# Minibinder edits against the UmuC domain of DNA polymerase IV

The target is the UmuC domain of DNA polymerase IV from Streptococcus suis.

Target sequence: IIHVDMDAFFAAIEVRDSPALKGKPVIIGADPRLSGGRGVVSTCNYEARAFGIHSAMSSKEAYERCPQAIFISGNYEKYQEVGRQVREIFHRYTDLVEPMSIDEAYLDVTENKLGISSAVKIAKLIQYDIWNELHLTASAGVSYNKFLAKIASDMEKPHGLTLILPEDAVGILASLPVEKFHGVG

Starting binder sequence: SRRRRLARLRSNLSVFESIRREAREKLRERRRRGIGSDSDPLTRRFRQVVAAMERRMEDVRRRMRQ

Structure prediction before any mutation:
Amino acid sequence: IIHVDMDAFFAAIEVRDSPALKGKPVIIGADPRLSGGRGVVSTCNYEARAFGIHSAMSSKEAYERCPQAIFISGNYEKYQEVGRQVREIFHRYTDLVEPMSIDEAYLDVTENKLGISSAVKIAKLIQYDIWNELHLTASAGVSYNKFLAKIASDMEKPHGLTLILPEDAVGILASLPVEKFHGVG
Amino acid sequence: SRRRRLARLRSNLSVFESIRREAREKLRERRRRGIGSDSDPLTRRFRQVVAAMERRMEDVRRRMRQ
């Protein structure tokens, strides 16, 4: 099982499409200076995350932490189209694609379209194709079930690839915060 | 940084070379069994895999020169 999670998806798309944003903290959400202090962060890029900004944080608090951040109103139709392009890449390697949201999916590559046995190599291929063709990055996790694949994909972000083997699973599970069990299922 | 970019490209190249090598070995095995013609779906698949990896490897090498 591979879990693929796009890195800061909405913000990454906006930075890709507007080179002037490169290297700057970008927040997808209503600008609190224009909304009267209302709104929440939908997502933000890693430059903004360095200021402690995260999804679901109020836009007002995000502005207070990083007044230089650039706020962009989201364009959901654009993000859906890019998500479709990402899923087309997945389908090069397997038909067993389970989308969890616009920006993440589980892939079963046991019987993949390349006829190779290594899920790690397929995950690396997917990451490369996304980067090369869409100019975006994704993090991937590989394991023998969906739960551990999801955990693995969160361990090295952005643009990371992590494998969790059965022999490593007990130690990893013992060290996880309890909210990770609830969040993954 | 340029160093991290090159390290990532080298890693990609190694993975693509490995996939190509595996597909080529599967093609060699099918030839030894006398079934390695273009009418054989698995032979076509592994030839396509080899070609796809060669295109990606060329792409990576080009990017490493940038």

All structures here are computer models, and every effect on binding is predicted from them rather than measured.

## 1. Mutant R8I/V15E/R56M/R63S

Problem: How does R8I/V15E/R56M/R63S compare with the starting design, the first incumbent?

Solution: Predicted binding is far weaker, and the mutant finds no reliable placement on the target. In the incumbent, binder Arg8 hydrogen-bonds to target His159, Val15 rests against target Lys121 and Lys124, and Arg63 touches target Trp131 and hydrogen-bonds to Asn132. Binder Arg56 forms a salt bridge with target Asp129 and a hydrogen bond with Tyr93, and lies against Leu125 and Tyr128, although the like-charged Arg92 is close. Methionine cannot supply that salt bridge, but with four simultaneous edits the blame cannot be assigned.

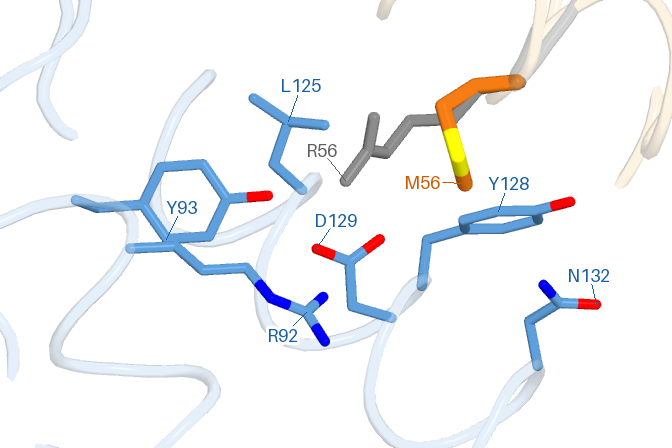
R56M, with the mutant overlaid on the earlier pose, shows the old side chain in gray, the new one in orange and target residues, including Arg92, Tyr93, Tyr128 and Asp129, in blue. Here and below, any dashes link polar atoms that lie close in one sampled model; the description keeps to bonds found in a majority of the models.

## 2. Mutant R45L

Problem: What does R45L do on the binder's second helix?

Solution: The modelled interaction gets much weaker, with no dependable pose. Binder Arg45 lies against Leu114 in a target loop. Leucine might seem a natural partner for another leucine, yet it is shorter than arginine, branched and uncharged. Reach or a polar tip may matter at this loop, though the one contact hardly explains so large a loss.

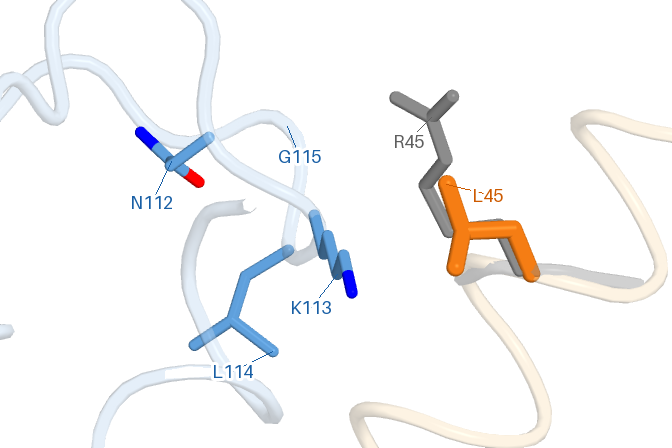
R45L is overlaid on the earlier pose beside target Asn112, Lys113, Leu114 and Gly115.

## 3. Mutant F16M/F46H/V49A/R63M

Problem: What follows from combining F16M/F46H/V49A/R63M?

Solution: Predicted binding is weaker, and the binder adopts a different pose. In the incumbent, binder Phe16 sits on target Leu125 and Tyr128, Phe46 on Gly115, Val49 on Leu114 and Arg63 on Trp131. In the mutant, Met16 meets target Phe147 and Phe181, Met63 meets Val178 and His182, Ala49 only grazes Val170 and Ala174, and His46 has no lasting partner. Removing hydrophobic bulk from several positions at once may loosen the hold on the original site.

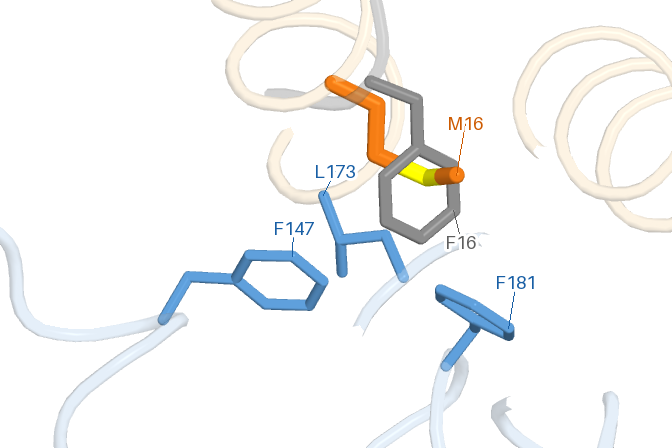
F16M is drawn with the old binder overlaid on the new pose, near target Phe147, Leu173 and Phe181.

## 4. Mutant L9I/S11A/R45A/R63M

Problem: How does the binder respond to L9I/S11A/R45A/R63M?

Solution: Predicted binding is far weaker, and no trustworthy complex emerges. Binder Leu9 and Arg63 both touch target Trp131 in the incumbent, Ser11 brushes Lys124, and Arg45 meets Leu114. The edits reshape both partners of the tryptophan and cut position 45 back to a methyl group. The loss is consistent with the sensitivity seen for R45L, but the other edits could contribute too.

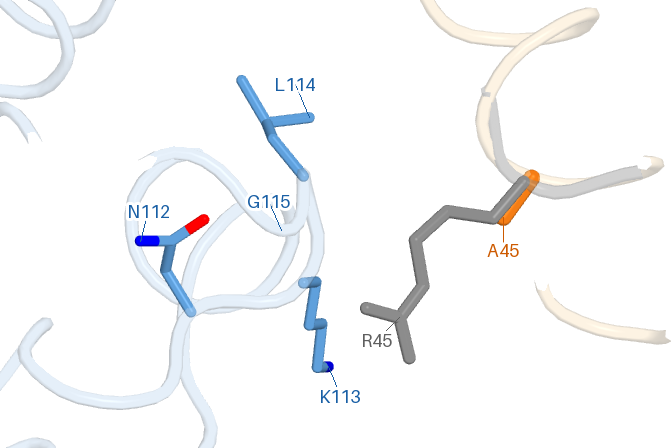
R45A is overlaid on the earlier pose next to the target loop from Asn112 to Gly115.

## 5. Mutant R8M

Problem: What happens with R8M alone, on the first helix?

Solution: Predicted binding is essentially unchanged, so the starting design remains the incumbent. Binder Arg8 lies against target His159 and hydrogen-bonds to it, including to its backbone. Met8 gives up those bonds, keeps touching His159 and also reaches target Trp131. Its flexible, sulfur-containing chain suits aromatic rings, and the added packing plausibly offsets the lost polar contacts.

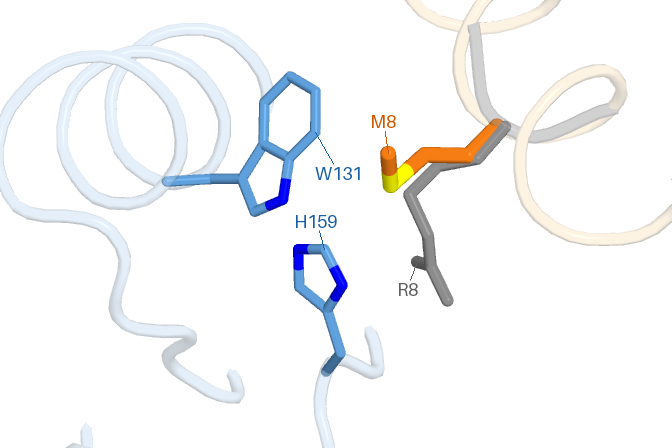
R8M is shown with target Trp131 and His159.

## 6. Mutant V15E

Problem: What is the effect of V15E on its own?

Solution: The modelled interaction becomes far weaker, and the binder has no convincing pose. Binder Val15 nestles against target Lys121 and Lys124, so a glutamate might be expected to form salt bridges. Lysine also has a long hydrocarbon stem, however, and valine probably packs against these stems, where a carboxylate would be costly to bury. This edit alone could account for the loss in mutant 1, though that does not clear the edits accompanying it.

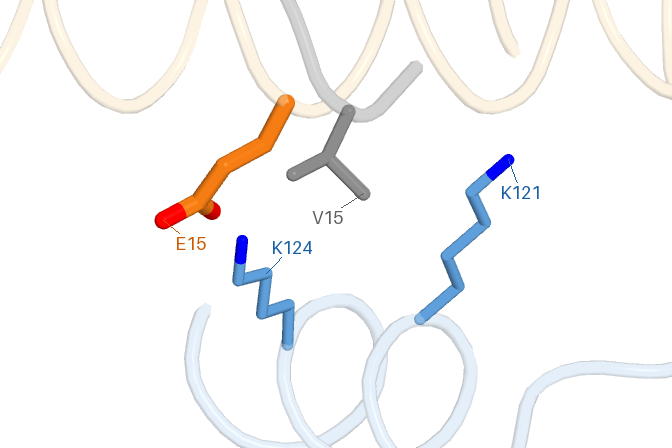
V15E is shown with target Lys121 and Lys124.

## 7. Mutant R8N/F16M/E22Q/V60I

Problem: Where does R8N/F16M/E22Q/V60I leave the design?

Solution: Predicted binding is much weaker, leaving the placement uncertain. The incumbent sets binder Arg8 against target His159, Phe16 against Leu125 and Tyr128, Glu22 against Ile116, and Val60 against Tyr128. The mutant shortens position 8, removes a negative charge near target Lys121 and alters the packing on Tyr128 from both helices. Any of these could matter, and this mutant does not separate them.

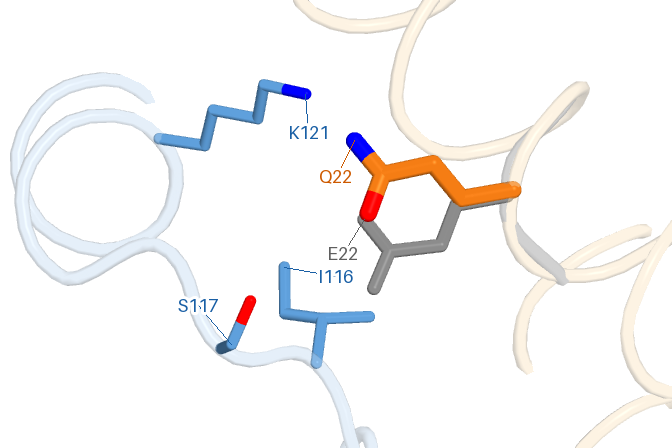
E22Q is overlaid on the earlier pose near target Ile116, Ser117 and Lys121.

## 8. Mutant V15I/F16I/R56N/R63Q

Problem: How does V15I/F16I/R56N/R63Q fare?

Solution: The modelled interaction is about as strong as before, in a shifted pose, and the incumbent stays. Binder Ile15 touches target Val120 and Lys124, while Ile16 meets Lys124 in place of Leu125 and Tyr128. Asn56 keeps contact with target Tyr128 but lacks the salt bridge to Asp129, and Gln63 has no persistent partner.

Elsewhere, binder Leu9 leaves target Trp131, and Asn12 trades Tyr128 for a hydrogen bond to Lys124. Binder Arg8 stops packing on target His159, gaining a salt bridge with Glu156 and a hydrogen bond to the backbone of Pro158. These new polar contacts may compensate for the losses.

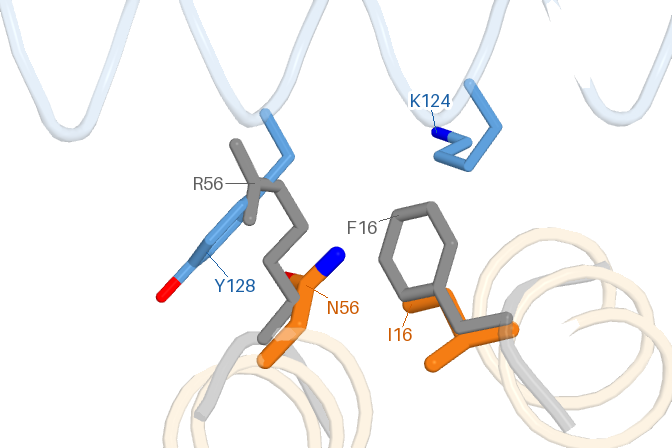
R56N and F16I are drawn with the old binder overlaid on the new pose, beside target Lys124 and Tyr128.

## 9. Mutant N12F

Problem: What does N12F change?

Solution: Predicted binding is stronger, and this mutant becomes the incumbent. Binder Asn12 touches only target Tyr128, whereas Phe12 lies against Lys124, Gln127, Tyr128 and Trp131. These residues occupy neighbouring turns of one target helix, offering aromatic rings and side-chain stems. A broad, nonpolar ring likely covers this surface better than a small amide can, and here the gain belongs to a single edit.

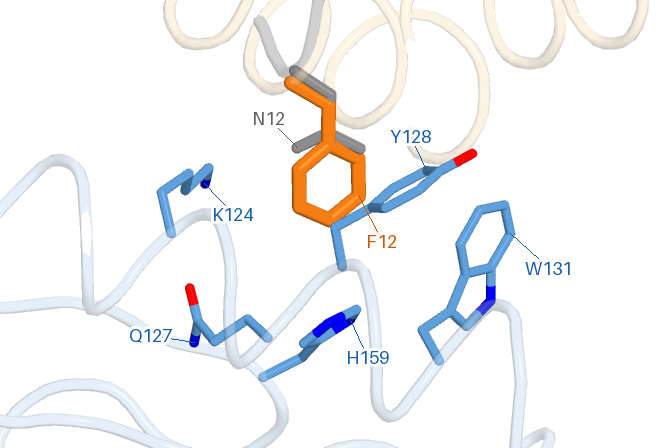
N12F is shown among target Lys124, Gln127, Tyr128, Trp131 and His159.

## 10. Mutant R45D

Problem: With Phe12 in place, what does R45D do?

Solution: The modelled interaction gets weaker, so the edit is dropped. Binder Arg45 rests on target Leu114, but Asp45 makes no sustained contact with the target. Aspartate is short and reverses the charge. Leucine, alanine and aspartate all lack arginine's length and positive charge, so either property could underlie the preference.

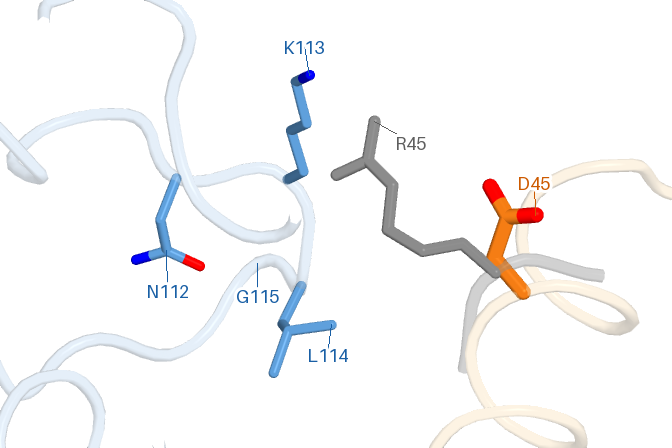
R45D is shown beside target Asn112, Lys113, Leu114 and Gly115.

## 11. Mutant R8M

Problem: How does R8M behave in the binder carrying Phe12?

Solution: This time predicted binding is stronger, and Met8 joins Phe12 in the incumbent. As in mutant 5, the binder exchanges hydrogen bonds to target His159 for packing on both Trp131 and His159, so the residue's own contacts do not explain the different outcome. Phe12 sits one helical turn away and also touches Trp131, so the two may form a continuous nonpolar patch. An edit that is neutral in one background can be worth retesting in another.

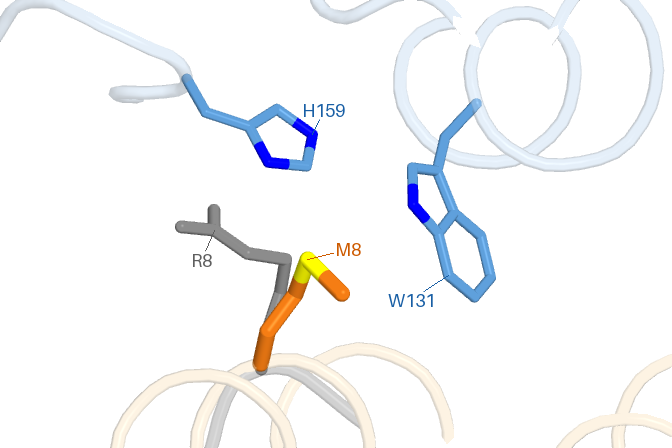
R8M is shown against target Trp131 and His159.

## 12. Mutant V15T/F16M/D59I/R63K

Problem: What comes of adding V15T/F16M/D59I/R63K?

Solution: The modelled interaction gets stronger, and all four edits pass into the incumbent. Binder Thr15, similar in shape to valine, stays against target Lys121 and Lys124. Met16 keeps target Tyr128 but loses Leu125. Ile59 skims target Tyr128 and Asn132, where Asp59 only skimmed Tyr128. Lys63 retains target Trp131 without the hydrogen bond to Asn132, and binder Ser18 gains packing on target Lys121.

Removing the charge at position 59 may help near the tyrosine, but the contacts offer no clear explanation and no edit can be credited alone. F16M also appears in mutants 3 and 7, so a combination's outcome is a poor guide to any one member.

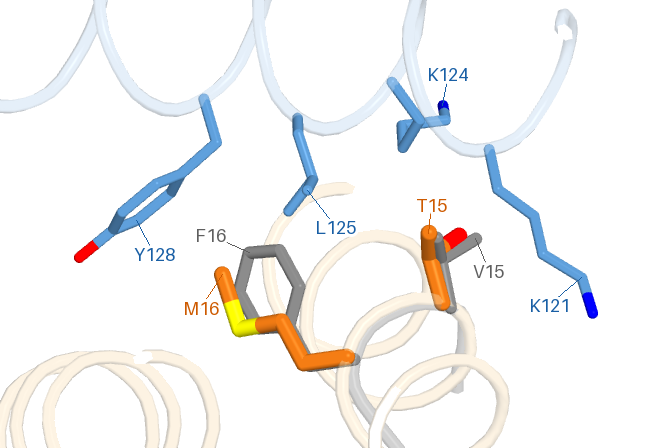
V15T and F16M are shown with target Lys121, Lys124, Leu125 and Tyr128.

## 13. Mutant M53Q

Problem: What difference does M53Q make?

Solution: Predicted binding stays about level, and the incumbent keeps methionine. Binder Met53 packs against target Leu125, which the more polar Gln53 only brushes. Meanwhile binder Arg56 picks up contact with Leu125 and a hydrogen bond to target Tyr93, and is no longer close to Arg92. That adjustment may make up for the looser packing.

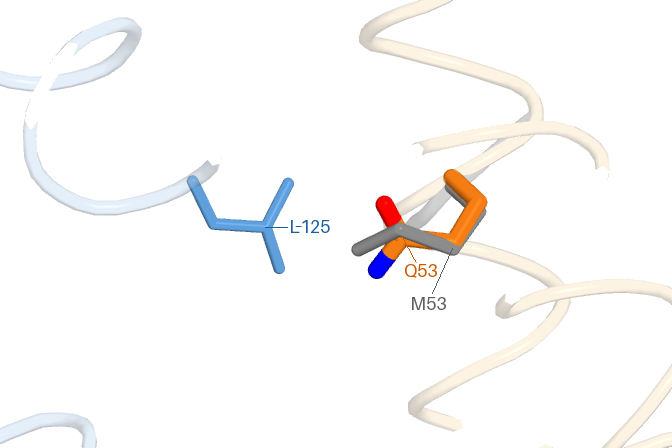
M53Q is shown beside target Leu125.

## 14. Mutant V60Y

Problem: What results from V60Y?

Solution: Predicted binding is far weaker, with no credible pose for the mutant. Binder Val60 sits against target Tyr128, which Phe12, Met16 and Arg56 of the binder also contact. A tyrosine probably has too little room in this occupied space. The benefit of an aromatic ring at position 12 does not extend to every position facing the same target residue.

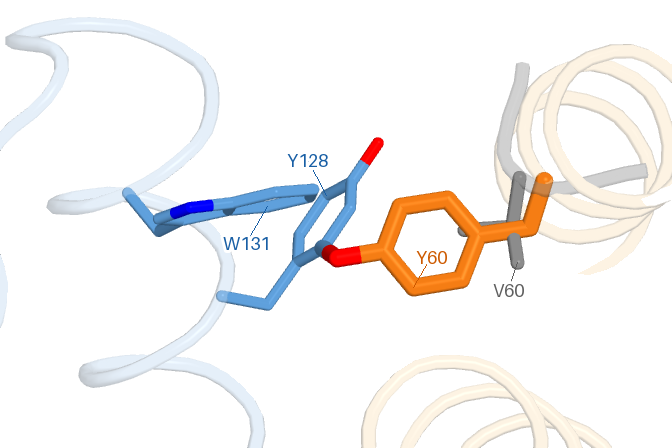
V60Y is shown near target Tyr128 and Trp131.

## 15. Mutant S11N

Problem: How does S11N affect the interface?

Solution: The modelled interaction holds roughly steady, and the edit is not kept. Binder Ser11 hydrogen-bonds to target Lys124 in the incumbent, and Asn11 does the same. Binder Arg56 also gains a hydrogen bond to target Tyr93, without evident benefit. Either small polar side chain appears able to accept a bond from the lysine.

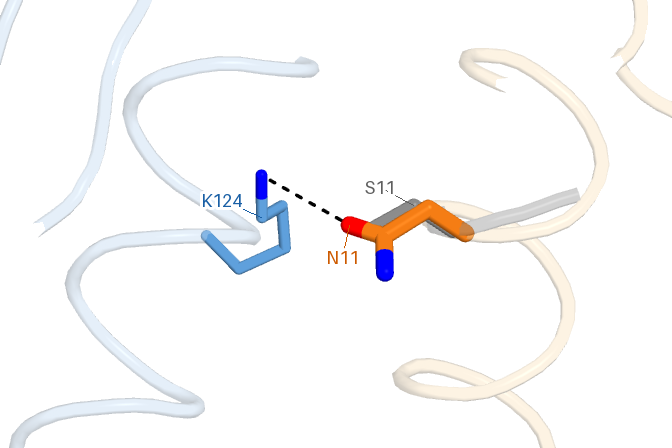
S11N is shown with target Lys124.

## What the predictions favor

The best design is mutant 12, carrying R8M/N12F/V15T/F16M/D59I/R63K. Its interface is modelled with confidence, and its predicted binding is far stronger than the starting design's.

Final binder sequence: SRRRRLAMLRSFLSTMESIRREAREKLRERRRRGIGSDSDPLTRRFRQVVAAMERRMEIVRRKMRQ

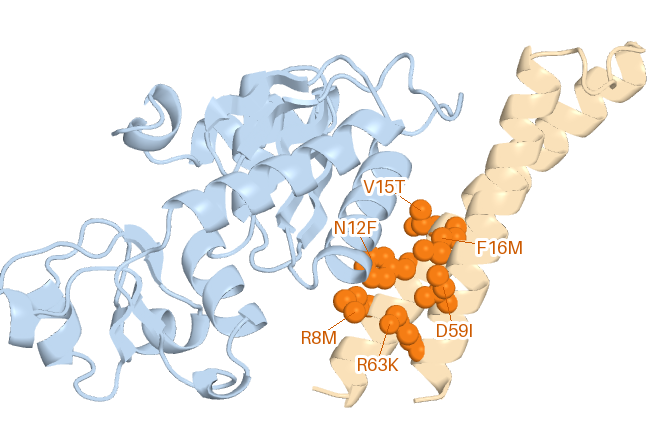
The final complex has the target in pale blue, the binder in pale orange and the side chains that differ from the start as orange spheres.

The predictions favor nonpolar coverage of target Tyr128 and Trp131. The clearest gains come from an aromatic ring at binder position 12 and, alongside it, methionine at 8. Binder Leu9 and Lys63 also touch Trp131, while Met16 and a compact Val60 meet Tyr128. Position 15 suits a small, uncharged, branched side chain against the target's lysines.

Binder Ile19, Phe46, Val49 and Met53 extend the packing over target Leu114, Gly115, Ile116 and Leu125. Polar contacts link binder Ser11 to target Lys124, Ser18 and Glu22 to Lys121, Glu22 to Ser117, and Arg56 to Asp129, though their individual importance is largely untested. Asparagine at 11 and glutamine at 53 are tolerated.

The models argue against glutamate at 15, tyrosine at 60 and replacing Arg45 with leucine or aspartate, even though Arg45 is not among the final design's steady contacts.